Side-chain replacements in a minibinder against a phage tail assembly chaperone

A loop phenylalanine near the C-terminus marked the site examined on the target, the phage tail assembly chaperone (TAC) from Bacillota. The rest of the site mixed aliphatic and polar residues, mostly from helices.

Target sequence: MRYTEFKVGEREFKLRLGAGEIVNLEKKLGKNPLDILMNVEKGELPKIGDTLTILHAAMQKFHHGMTMEKVYQLYDEYVDEGNTYTDLIPVILEVFKVSGFFKEAQIEGK

Starting minibinder, 74 residues: SEVDHQMYIAGLLALEGLGVPEKDAEAIMKAYESGKSIEEILRMVEKKPKVNLKYVRIILEVVELIKQMLEAEQ

The predicted pose of the binder on its target:
Amino acid sequence: MRYTEFKVGEREFKLRLGAGEIVNLEKKLGKNPLDILMNVEKGELPKIGDTLTILHAAMQKFHHGMTMEKVYQLYDEYVDEGNTYTDLIPVILEVFKVSGFFKEAQIEGK
Amino acid sequence: SEVDHQMYIAGLLALEGLGVPEKDAEAIMKAYESGKSIEEILRMVEKKPKVNLKYVRIILEVVELIKQMLEAEQ
């Protein structure tokens, strides 16, 4: 199964959105998850709330019992280690890539 | 094409919104539109003190994904 990794301290998490997670995520966001990227047309990065909601959804397939409260705690630890909100954006982009949001040929086109 | 133009404008607005100087943002997006890789573009601007390379990388990756989304719909 395709996944990407997300590290906080010495812990590594496997991230992947399956079909069920995508459907749930659309309901929680009230929009297509890829729409968070459209803020770039306004000169803005995706909102932190949307980013953390996606991160939470991406943890569900491999990390049963991961709650939004625990995700907020992980974010605080992530920042305490010297990371910033913007460091999460490449993580979320990789989640989209491994979760089937793009055709395989487009993913391989470098 | 309209997708290429849309992404050029979106990339310019995003880079300038994050503090990249207008002249540098234009050079970055012209290089991207011409087909240069993200790594080539980063090397092009790596010595410019007002250009945050992290922001350039993020915006170009976002622009590339949006472009792929729009082109797949056509």

All structures and effects on binding described here were computed, and none was measured. Each candidate was built on and compared with the best design so far, called the template.

Gly17→Ser, in binder helix 1, was predicted to leave binding about as tight as before. Neither the starting design nor this candidate could be placed reliably on the target, and the serine was not kept.

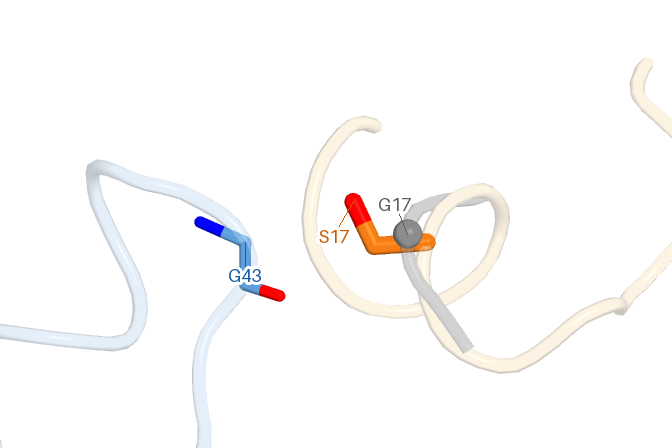
Gly17→Ser near target Gly43, with the old residue in gray, the new one in orange and the target in blue. The close-ups each come from a single predicted structure, whose polar contacts are dashed; only those that persist from model to model count as bonds in the text.

Carrying Ile59→Arg in helix 4, the design was predicted to be a weaker binder than the template. Its position also remained uncertain, so no contacts could explain the decline.

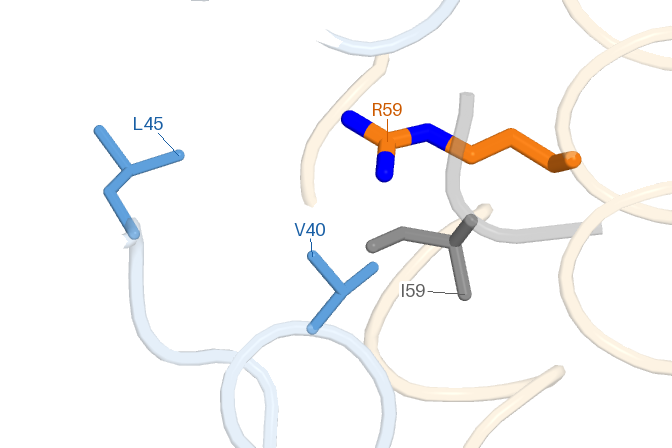
Ile59→Arg with target Val40 and Leu45.

The Tyr55→Ile candidate was expected to bind more tightly and became the template. A defined binding position emerged, in which Ile55 on helix 4 just grazed target Thr86. So light a contact suggested that removing the bulky ring mattered more than any new packing.

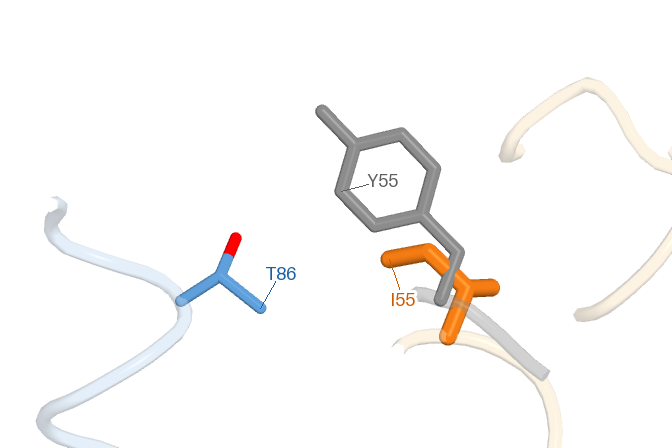
Tyr55→Ile beside target Thr86.

Ala14→Leu/Lys36→Arg/Val62→Lys left predicted binding far weaker, with no dependable placement on the target. In the template, Ala14 on helix 1 had brushed target Val40 and Gly43, loop residue Lys36 had made no lasting contact, and Val62 on helix 4 had rested against target Val40 and Leu93. Burying a charge among those hydrocarbon side chains was a plausible cause, although the three replacements were not separated.

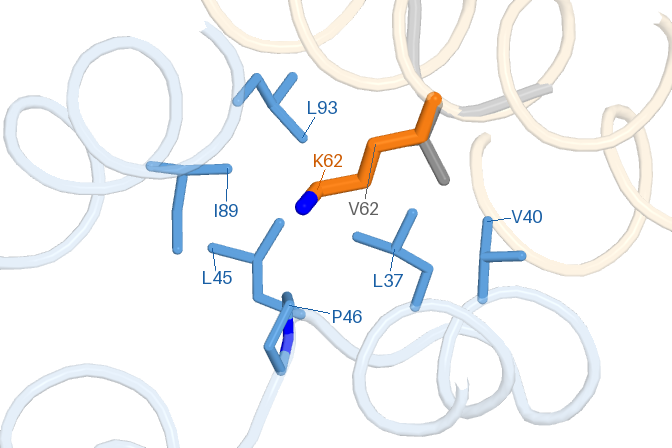
Val62→Lys overlaid on the template's pose, with target Leu37, Val40, Leu45, Pro46, Ile89 and Leu93.

With Leu65→Tyr in helix 4, the design was modelled as a far weaker binder. Leu65 had nestled against target Leu93, Lys97 and Phe102, whereas the tyrosine candidate had no clear position. The longer, rigid side chain and its hydroxyl probably fitted this largely nonpolar space poorly.

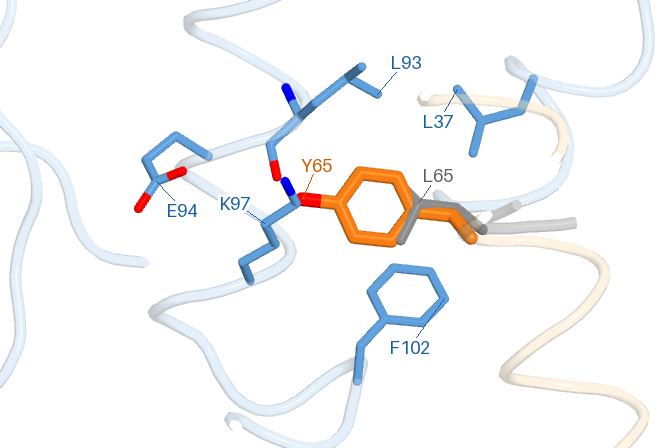
Leu65→Tyr overlaid on the template's pose, with target Leu37, Leu93, Glu94, Lys97 and Phe102.

The Leu65→Gly candidate was expected to bind far less tightly and could not be positioned with confidence. Glycine removed the side chain that met target Leu93, Lys97 and Phe102, and may have loosened the helix. Together, the two replacements suggested a need for a medium-sized aliphatic residue, and Leu65 stayed.

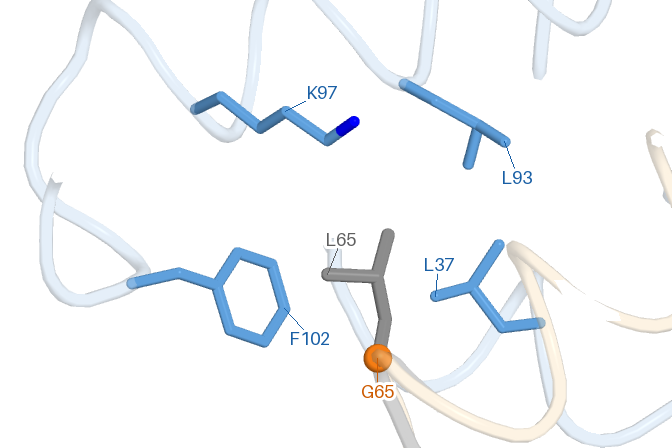
Leu65→Gly overlaid on the template's pose, with target Leu37, Leu93, Lys97 and Phe102.

Ala10→Leu, in helix 1, tightened predicted binding and was carried forward. Alanine had reached only target Glu41, while leucine also covered target Val40, presumably burying more nonpolar surface. Elsewhere, binder Leu18 gained packing against target Gly43 and Glu44, and binder Val62 against target Leu37.

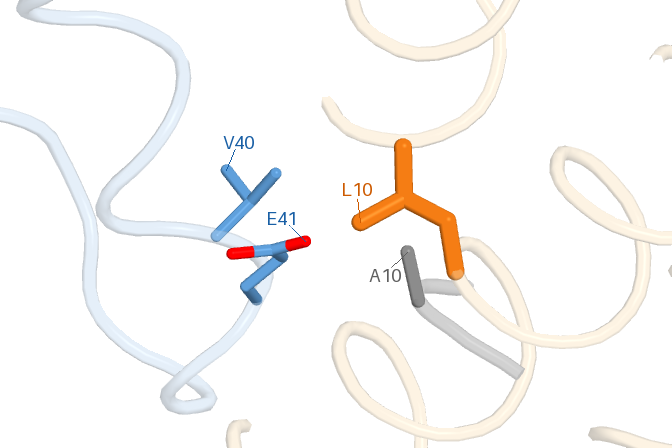
Ala10→Leu with target Val40 and Glu41.

Carrying Leu18→Phe in helix 1, the design was predicted to be a far weaker binder. Leu18 had lain along the target loop at Gly43, Glu44 and Leu45, but with phenylalanine the arrangement of the complex became uncertain. This template apparently could not accommodate the ring.

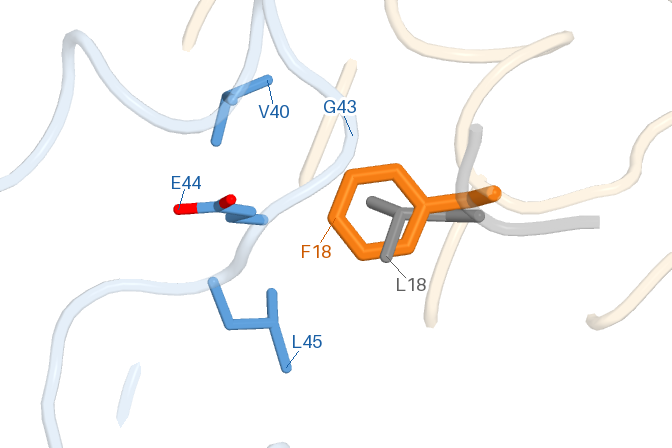
Leu18→Phe with target Val40, Gly43, Glu44 and Leu45.

The Glu61→Met candidate was expected to bind less tightly than the template. Glu61 on helix 4 had lightly touched target Leu93 and Lys97, whereas methionine settled against target Pro90 and Leu93, and the binder shifted. The added packing may not have repaid the loss of a negative charge near the lysine.

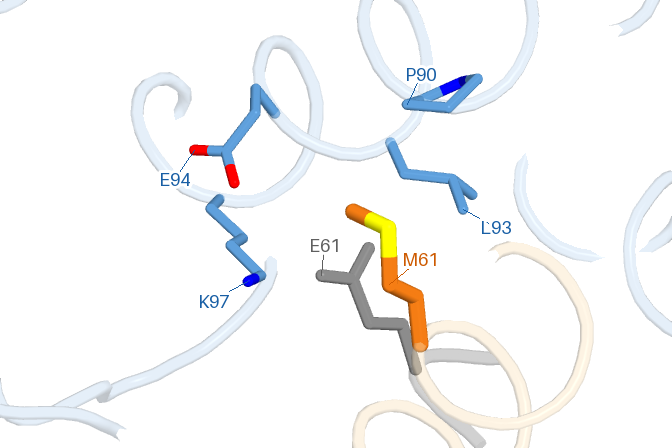
Glu61→Met with target Pro90, Leu93, Glu94 and Lys97.

Val62→Thr left computed binding far weaker and the binder without a reliable position. Val62 had sat among target Leu37, Val40 and Leu93. Threonine has nearly the same shape but exchanges a methyl for a hydroxyl, so polarity in this hydrophobic patch was the likely problem.

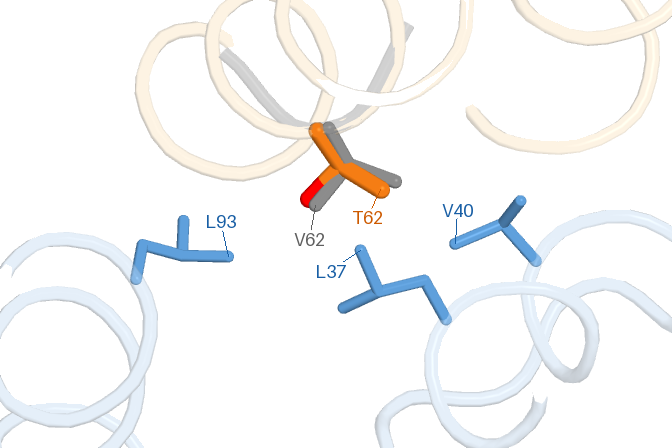
Val62→Thr with target Leu37, Val40 and Leu93.

With Arg57→Glu in helix 4, the design was modelled as a stronger binder and became the template. Neither residue made a steady contact with the target, but binder Glu61, a turn away, gained a salt bridge to target Lys97 and firmer packing against target Leu93. Removing the nearby arginine may have freed Glu61 to pair across the interface.

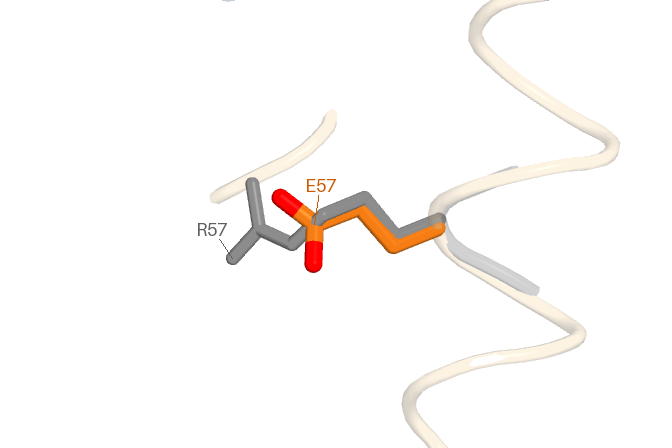
Arg57→Glu, with no target residue near enough to be drawn.

The Leu18→Phe candidate, rebuilt on this template, was expected to bind far less tightly. The ring kept leucine's contacts with target Gly43 and Leu45 and added target Val40 and Glu44. However, binder Leu10 lost target Val40, and binder Ile66 lost target Leu37 and Met38. The local gain seemed to come at the expense of packing elsewhere.

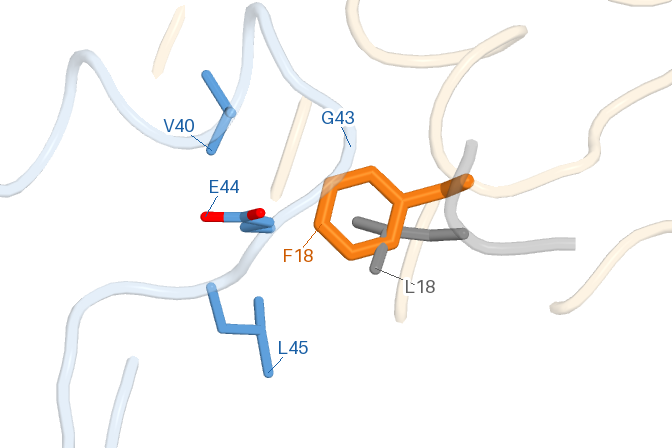
Leu18→Phe beside target Val40, Gly43, Glu44 and Leu45.

Leu13→Tyr, in helix 1, weakened predicted binding. Leucine had skimmed target Val40, Glu41 and Gly43, and tyrosine retained only the faint contact with the glycine. The larger side chain apparently followed this surface less closely.

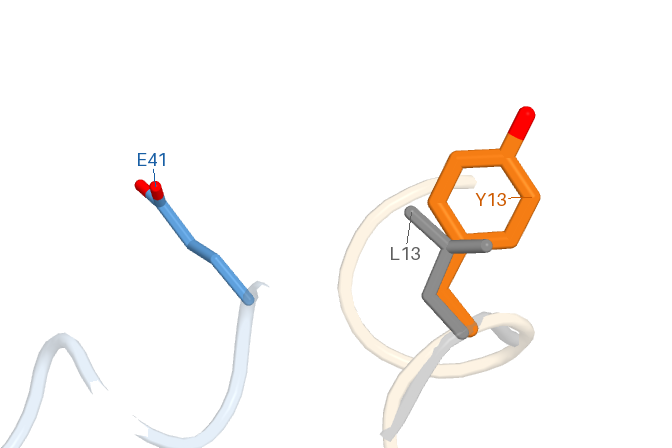
Leu13→Tyr beside target Glu41.

Carrying Glu61→Met, now alongside Glu57, the design was predicted to be a weaker binder. Methionine again lay against target Pro90 and Leu93, but the salt bridge to target Lys97 disappeared. Binder Leu10 also parted from target Val40, and binder Ile66 from target Met38. Both attempts thus favored keeping the glutamate.

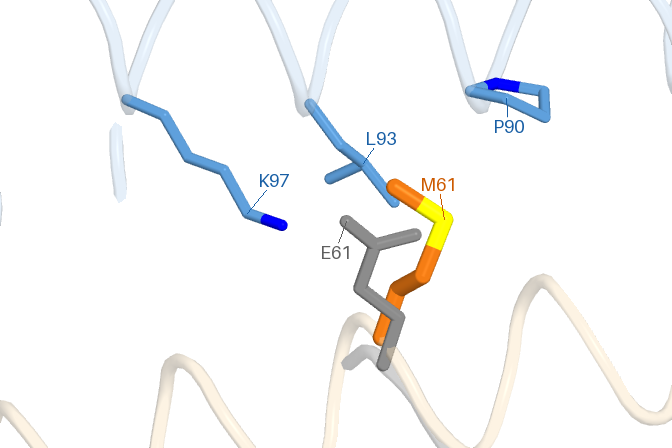
Glu61→Met with target Pro90, Leu93 and Lys97.

The Leu10→Phe/Leu18→Phe/Val62→Ile candidate was expected to bind more tightly, and all three replacements were kept. Phe10 added target Met38 to the existing contacts with target Val40 and Glu41. Phe18 spanned target Val40, Gly43, Glu44 and Leu45, while Ile62 retained valine's partners, target Leu37, Val40 and Leu93. Binder Leu13 gained packing against target Glu41, although binder Ile59, Ile66 and Met69 lost target Val40, Leu37 and Phe102, respectively. Since Phe18 alone had twice been strongly unfavorable, its companions may have reshaped the interface to admit it, but no single replacement could be credited.

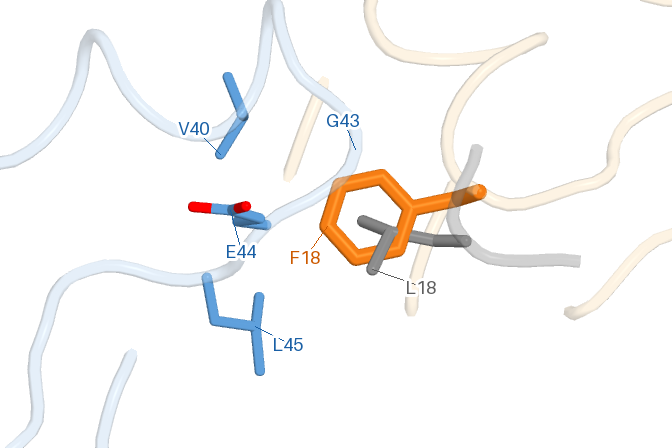
Leu18→Phe in the triple replacement, with target Val40, Gly43, Glu44 and Leu45.

Ile62→Thr left predicted binding far weaker. Isoleucine had filled the space between target Leu37, Val40 and Leu93, and with threonine no trustworthy complex emerged. This reinforced the inference that the position needed a wholly nonpolar side chain.

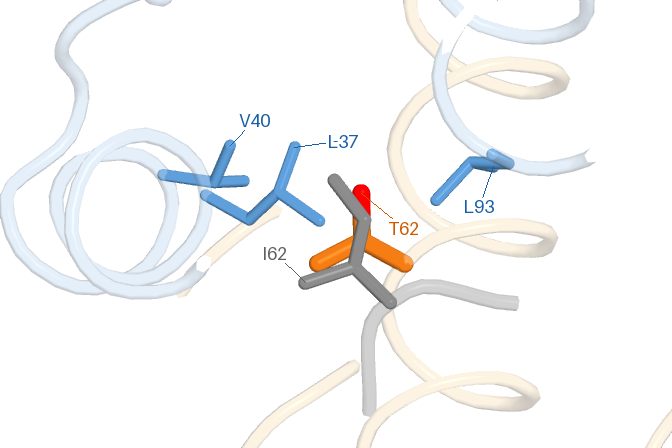
Ile62→Thr with target Leu37, Val40 and Leu93.

With Tyr32→Arg in helix 2, the design was modelled as a stronger binder, and the arginine was retained. Neither side chain touched the target consistently, so the contacts did not explain the gain.

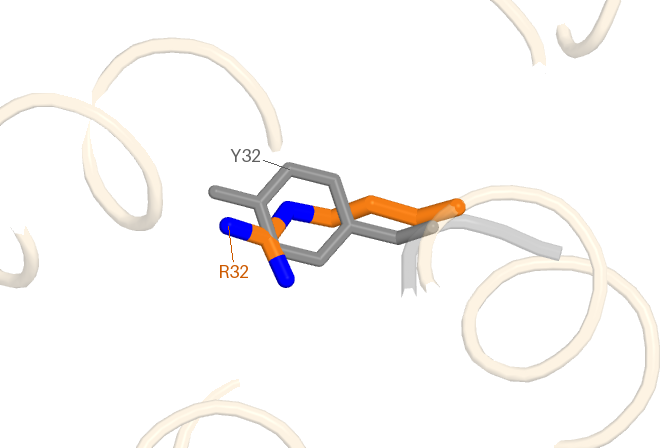
Tyr32→Arg, with no target residue close enough to appear.

This candidate was the best overall. It carried Ala10→Phe/Leu18→Phe/Tyr32→Arg/Tyr55→Ile/Arg57→Glu/Val62→Ile, had a confidently modelled interface and was predicted to bind far better than the starting design.

Final sequence: SEVDHQMYIFGLLALEGFGVPEKDAEAIMKARESGKSIEEILRMVEKKPKVNLKIVEIILEIVELIKQMLEAEQ

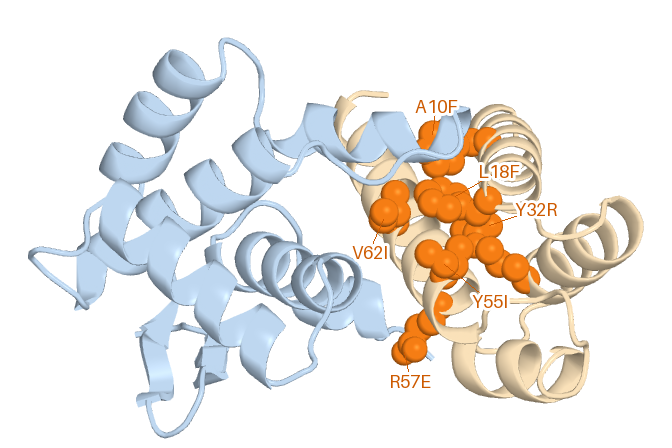
The final complex, with the target in pale blue, the binder in pale orange and side chains that differ from the start as orange spheres.

Overall, the predictions favored a hydrophobic interface carried by binder helices 1 and 4. On helix 4, they favored valine or isoleucine at position 62, against target Leu37, Val40 and Leu93, and leucine at 65, against target Leu93, Lys97 and Phe102. Binder Ile58 extended this surface to target Ile89 and Pro90, while binder Ile66, Gln68 and Met69 met target Met38, Phe102 and Leu34, respectively, though these four were never varied. Salt bridges joined binder Glu61 to target Lys97 and the likewise unvaried binder Lys54 to target Asp87.

On helix 1, the predictions favored a large hydrophobic residue at position 10, over target Val40 and Glu41, and leucine at 13, with Ala14 lying against target Val40. Phenylalanine at 18 suited the target loop only in company with binder Phe10 and Ile62. Binder Ile55, Glu57 and Arg32 were preferred despite little or no direct contact. The predictions argued against a polar residue at binder position 62, tyrosine or glycine at 65, methionine at 61, arginine at 59, tyrosine at 13, and phenylalanine introduced alone at 18.